Mutating a minibinder against a CBS domain-containing protein

The target is a CBS domain-containing protein from a Nitrospinota bacterium.

Target sequence: MSDFKTLLAVGDLVTQNVVQISGNETIKAGVKKMSEQNVSSLLVVDGNGHLTGIVTERDVVYRCVAVDVDANTTSISQIMTGNPVSIAADESIFEARNTMMAKKLNHLIVVKDNKPIGVLTSQAVLGS

Starting binder sequence: SPKYSEEEIIEMLDELEIEIDYLKYLLENGDPNFLKQAVKVEDMLFELYEEVQGNRIMRRRYYRLRRRRSEILEEYRRRREEEEDDDDQ

The two are predicted to dock like this:
């Protein structure tokens, strides 16, 4: 009984409005979804709903527009960042802080059974 | 080698109790600051965990407060689930 067991899990602190897209959809469909949902990034999932990547407006600018890739025919998976850093929903806020510090991240993707359920910000885990 | 004196630990337990009361208040009022307060309470529980182990009276008080906090979180989760289920109404 030497180890403290968390009473507050990362999943309790997650935001719910994580916009997702299939990696097989086009870049154009992704940009439209970003615009319609008023978000700057999308979580990319496979056919089973498992997290495979993240794509941002910056990725579209640099990996599509700047290099003249056709957004109407090229898939999101071709410009996304694969294997994004994630944390399981049942992990402690202390583990979340440690991961953010070690990897210099301001947010973490929260997963349950390999499926994204939301995003945890550093502000949400920085308490008293 | 305890990090705090007994007097300091008693003061920290007194403060923890106040913060848990505030957490319950925020729950009952549906206040958006609930989760921020929950993180504060978790930090206080974590800080005290090792310090109370050597004193039976302090340990008993600590676990009573910890139980109160767990009950508040369980109620929060129940309300959150009900809100998700009530979207069709």

All structures here, and all judgments of whether binding rises, falls or holds, are computed rather than measured.

Q: What happens when the starting binder receives L35F, D43V and E84D?

A: The mutant is predicted to weaken binding, so the starting design remains the parent. Binder L35 rested against target L13, D43 formed a salt bridge with target R97, and E84 had no stable contact. Valine cannot keep that bridge, but the mutant cannot be placed reliably and no single mutation can be blamed.

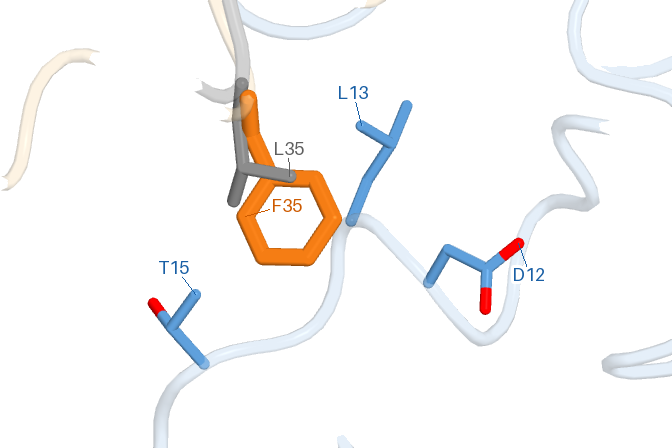
L35F near target D12, L13 and T15, with the old side chain gray, the new one orange and target residues blue. In every panel, a dashed line is a polar contact in that particular model; the discussion ignores those that don't recur across predictions.

Q: What does L45F do in the binder's second helix?

A: It is predicted to strengthen binding and becomes the parent. Both leucine and phenylalanine lie against target F4, and the ring probably offers that aromatic partner a broader surface. The gain comes even though binder E50 now sits near the similarly charged target D3.

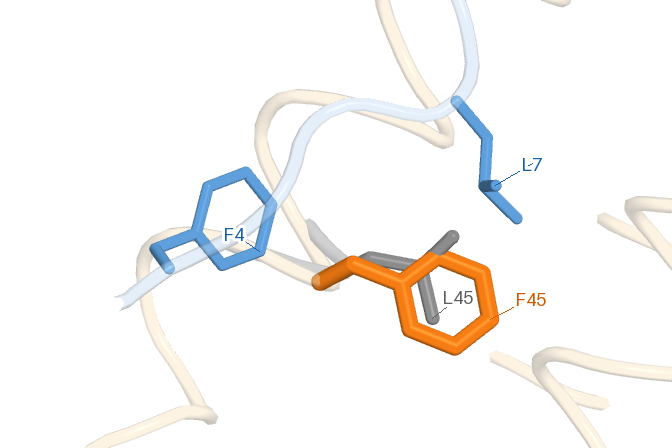
L45F with target F4 and L7.

Q: How do E42T, R59K and R66M fare together?

A: They are predicted to weaken binding greatly and are dropped. Binder E42 hydrogen-bonded to target T6 and nestled among F4, L8, I93 and F94. Binder R66 bonded to the backbone of target K5 and touched L7, while R59 had no steady partner. Threonine is shorter and methionine cannot donate that bond, though no dependable model shows what replaces these contacts.

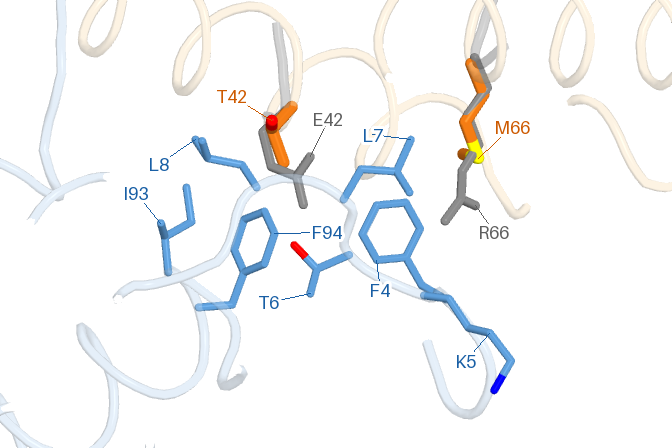
E42T and R66M overlaid on the parent's pose, with target F4 through L8, I93 and F94.

Q: What about L35W, K36P and A38G, all in the second helix?

A: Binding is predicted to weaken sharply, and the parent stays. Binder L35 met target L13, A38 met L8, and K36 grazed G127 and S128. The mutant's placement is uncertain. Proline and glycine both tend to destabilize helices, and tryptophan may be too bulky, but these effects cannot be separated.

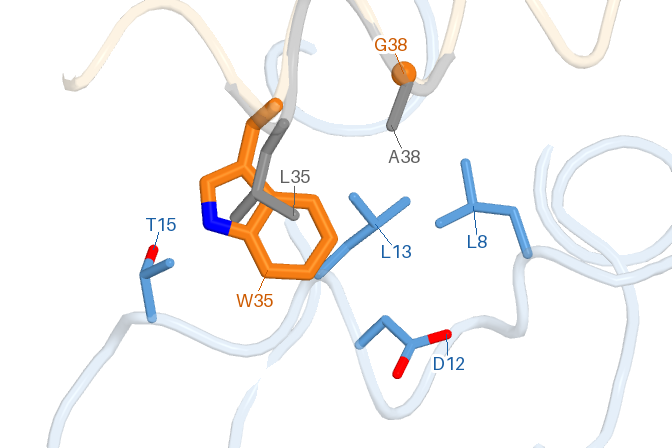
L35W and A38G overlaid on the parent's pose, with target L8, D12, L13 and T15.

Q: What follows from combining F46A, R66M and S70K?

A: The combination is predicted to weaken binding and is set aside. Binder F46 covered target M1, F4 and F94, whereas alanine reaches only F4 and F94. Binder M66 merely brushes target F4, giving up arginine's contacts with K5 and L7, and binder Y49 loses its hydrogen bond to target D3. Binder K70 meets target L7 more fully than serine did.

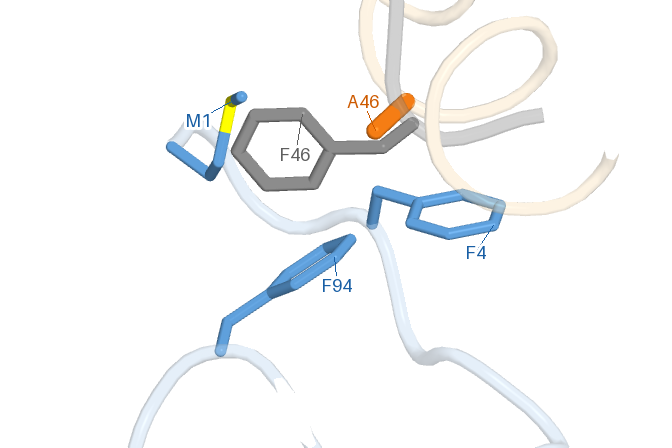
F46A with target M1, F4 and F94.

Q: And F46A alone?

A: It is predicted to weaken binding severely and is not kept. With the ring gone from beside target M1, F4 and F94, no reliable binding arrangement emerges, suggesting that it anchors this hydrophobic patch. Why the preceding triple mutant suffers less is unclear.

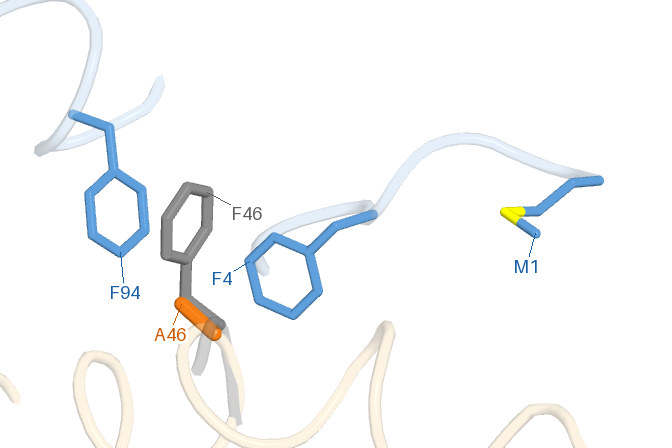
F46A alone, beside target M1, F4 and F94.

Q: What does Y76M do in the third helix?

A: This mutation is predicted to strengthen binding, and it joins L45F in the parent. Tyrosine only skimmed target D12, while methionine settles against it. The flexible side chain probably fits this spot more closely than a rigid ring.

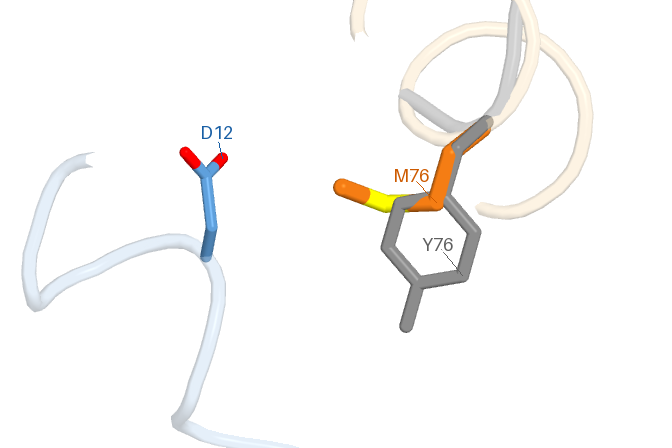
Y76M with target D12.

Q: How does the parent respond to K36A, E42T and F46A?

A: Predicted binding is much weaker, and the mutations are discarded. Binder K36 only brushed target G127, but E42 engaged T6, L8, I93 and F94, and F46 engaged F4 and F94. The mutant has no trustworthy placement. F46A alone was already costly, so the others' share is unknown.

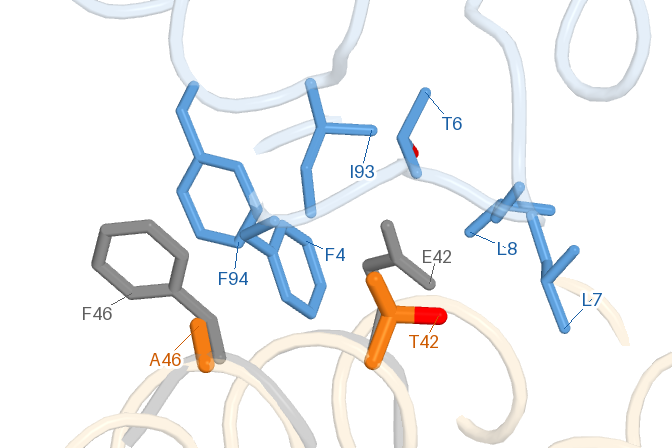
E42T and F46A overlaid on the parent's pose, with target F4, T6, L7, L8, I93 and F94.

Q: What does F46A do by itself now that the parent carries M76?

A: It is predicted to weaken binding greatly, leaving the parent unchanged. Alanine touches target M1 and F94 but loses F4, and binder R66 comes away from target L7. A methyl group apparently cannot fill the space the ring occupied.

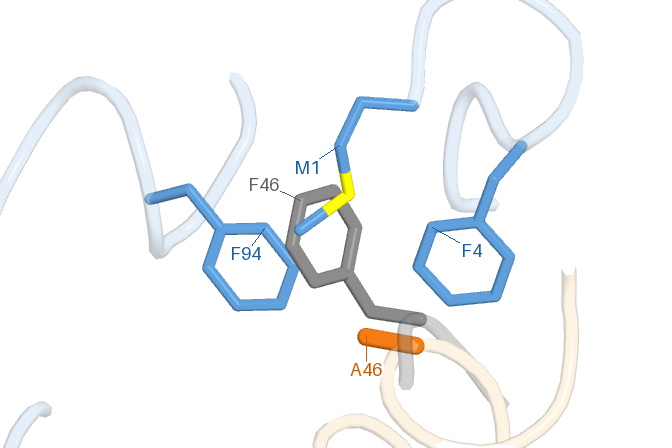
F46A in the M76 background, with target M1, F4 and F94.

Q: What is the effect of E42T alone?

A: A large weakening of binding is predicted, so glutamate stays. Its hydrogen bond to target T6 and its contacts with L8, I93 and F94 vanish, and the binder adopts another pose, with T42 against target V65. Threonine is polar but probably too short to do glutamate's job.

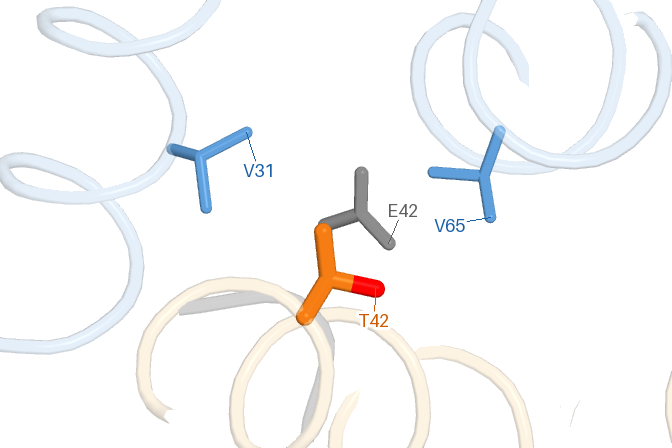
E42T with target V31 and V65, the parent overlaid on the mutant's pose.

Q: What about M58L in the third helix?

A: Binding is predicted to stay about the same, and the parent keeps methionine. Neither side chain has a lasting contact with the target, which fits the neutral result.

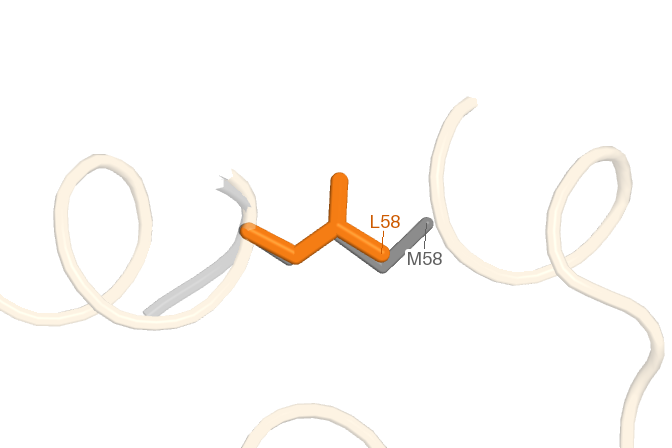
M58L, with no target residue near enough to draw.

Q: How does F46N fare?

A: It is predicted to weaken binding, though less than alanine did alone, and is dropped. Asparagine retains target F94 but not F4. Binder F45 also loses target F4, and E42 loses its hold on target T6. The large ring at 46 seems to support its neighbors' contacts as well as making its own.

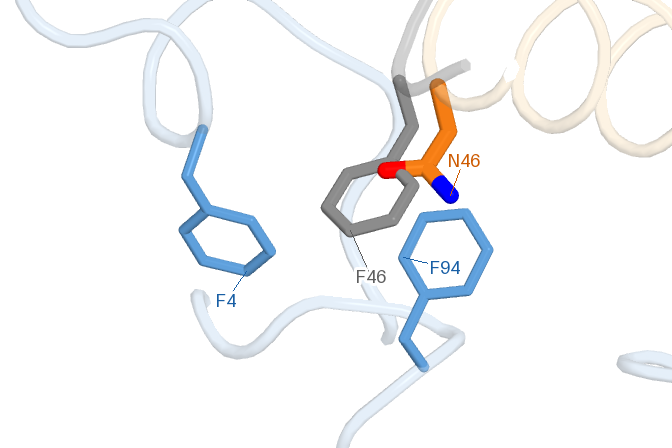
F46N with target F4 and F94.

Q: What happens with E42L, L73H and M76Q?

A: Together they are predicted to weaken binding drastically, and none is kept. In the parent, E42 bonded to target T6, L73 lay against L7 and L8, and M76 against D12. Now the binder relocates, with L42 and H73 touching target V65 and Q76 hydrogen-bonding to target Y62. These new contacts apparently fail to replace the old ones.

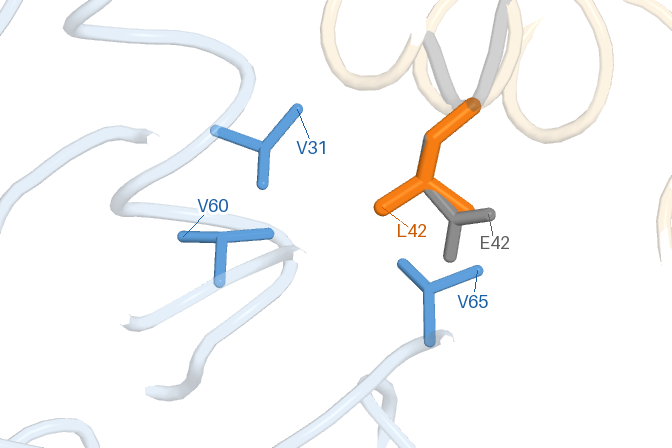
E42L with target V31, V60 and V65, the parent overlaid on the mutant's pose.

Q: And with A38L, E42F and R77I?

A: The prediction is far weaker binding, so the parent stands. Binder A38 sat against target L8, E42 bonded to T6, and R77 made a salt bridge with D12 and a hydrogen bond to the L7 backbone. The hydrophobic replacements can make none of those polar bonds. In a different pose, L38 meets target V61, F42 meets E57, R58 and V61, and I77 meets K28 and V31.

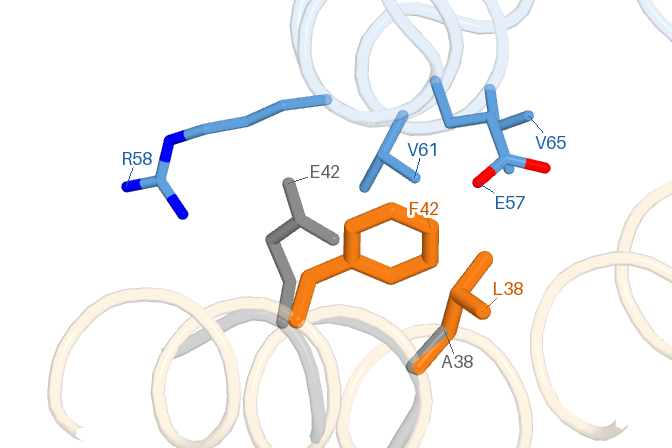
E42F and A38L with target E57, R58, V61 and V65, the parent overlaid on the mutant's pose.

Q: What does E42L do on its own?

A: It is predicted to weaken binding heavily and is rejected. The binder shifts, leaving leucine just grazing target V31 and V60. Although glutamate's neighbors are largely hydrophobic, its polar tip seems necessary for the bond to target T6.

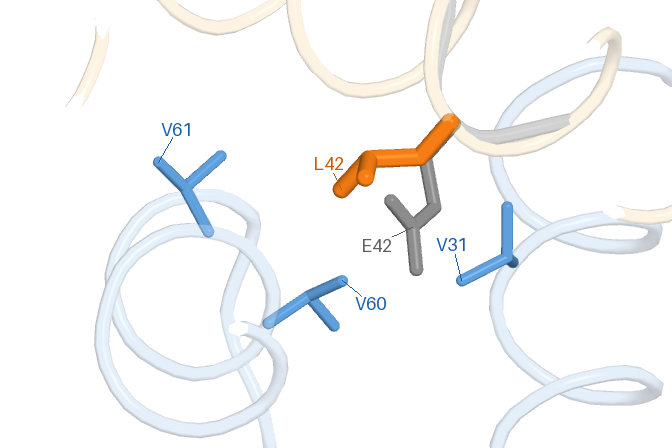
E42L with target V31, V60 and V61, the parent overlaid on the mutant's pose.

Q: What comes of G30D, R66I and R80K?

A: This mutant is predicted to weaken binding and is not carried forward. Binder loop position 30 has no steady contact either way. I66 loses arginine's hold on target K5 and L7, and K80 bonds to the backbone of target G11 instead of D12. Binder E42 also stops nestling against target T6, I93 and F94. Either arginine substitution could be responsible.

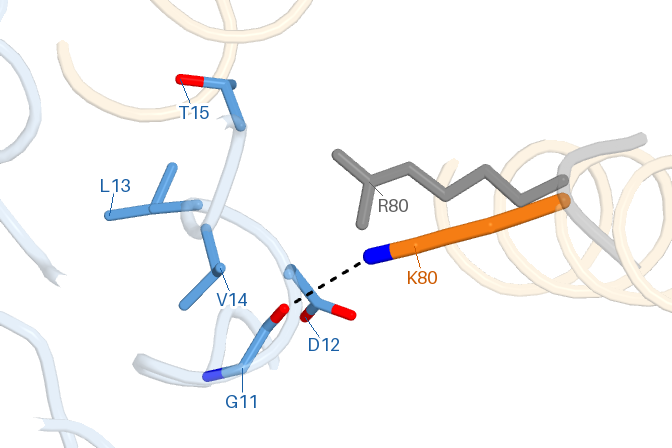
R80K with target G11, D12, L13, V14 and T15.

Q: How do R59K, R69Q and S70K fare in the third helix?

A: They are predicted to strengthen binding, and all enter the parent. Binder position 59 stays off the interface, Q69 keeps arginine's contact with target L7, and K70 leans on L7 where serine hardly reached it. Binder R66 gains target F4, while E42 lies less closely against target T6. Lysine's long carbon chain may help cover L7, but no mutant isolates that effect.

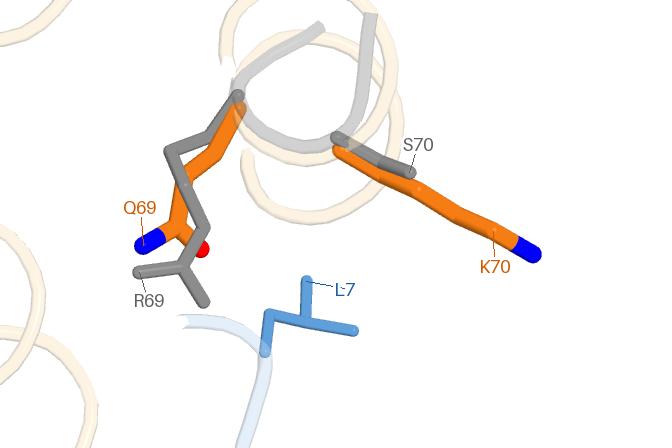
R69Q and S70K with target L7.

Q: What does E42L do in this parent?

A: Here it is predicted to weaken binding greatly, and glutamate is retained. E42 hydrogen-bonded to target T6 and the L7 backbone amid F4, L8, I93 and F94. Leucine cannot make either bond and ends up against target V31 in another pose.

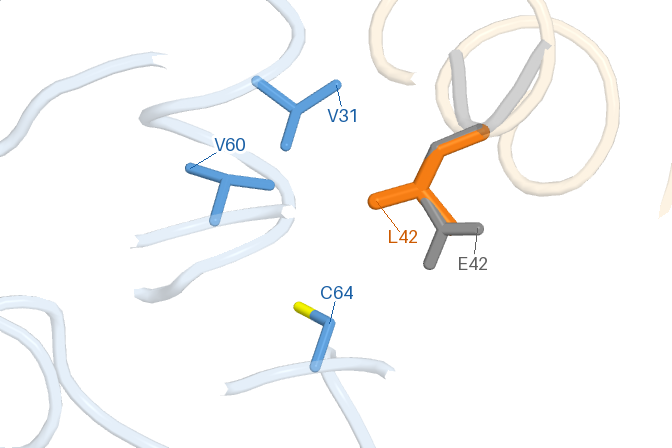
E42L with target V31, V60 and C64, the parent overlaid on the mutant's pose.

Q: What about F46E, R77Y and R80K?

A: Much weaker binding is predicted, and the parent is kept. Binder F46 covered target M1, F4 and F94, R77 held D12 and the L7 backbone, and R80 bonded to the D12 backbone. Glutamate probably suits the hydrophobic patch poorly, and tyrosine cannot form a salt bridge, but the mutant's placement is too uncertain to say more.

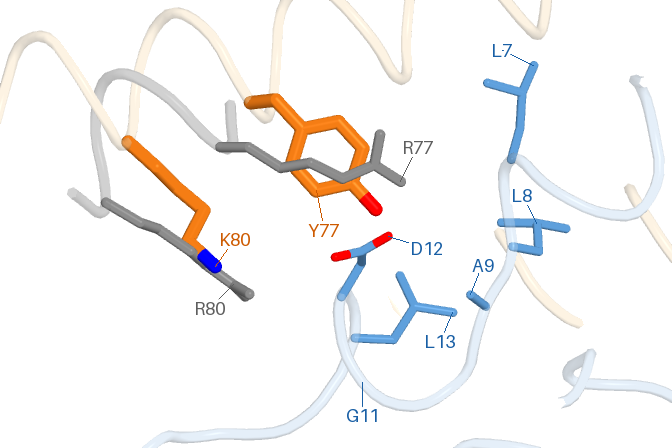
R77Y and R80K with target L7, L8, A9, G11, D12 and L13.

The best design carries L45F, R59K, R69Q, S70K and Y76M. It is predicted to bind far more strongly than the starting design, with a confidently modelled interface.

Final binder sequence: SPKYSEEEIIEMLDELEIEIDYLKYLLENGDPNFLKQAVKVEDMFFELYEEVQGNRIMKRRYYRLRRRQKEILEEMRRRREEEEDDDDQ

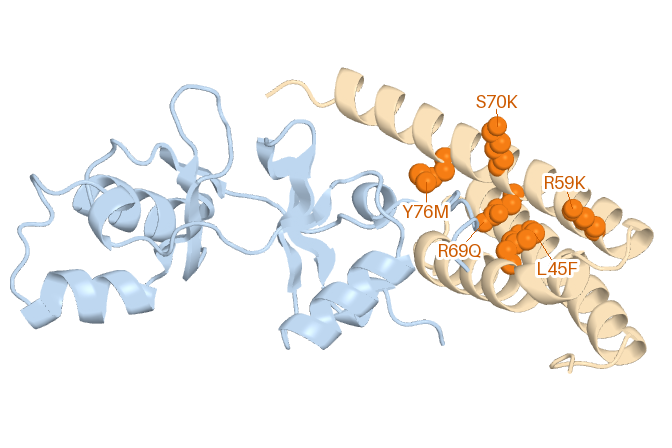
The final complex, with the target pale blue, the binder pale orange and the side chains that differ from the start as orange spheres.

The predictions favor a binder that grips the target's N-terminal stretch together with I93 and F94. The clearest needs are glutamate at binder position 42, long and polar enough to bond to target T6 and the L7 backbone, and a large aromatic at 46, covering target F4 and F94. Phenylalanine at 45 against target F4 and methionine at 76 against target D12 each help.

With evidence only from combined mutations, the predictions also favor Q69 and K70 alongside L73 around target L7, and keeping L35 and A38 against target L13 and L8. The same goes for binder D43 opposite target R97, R66 at the K5 backbone, and R77 and R80 at D12. They argue against short or hydrophobic residues at 42, small or polar ones at 46, and probably proline or glycine within the second helix.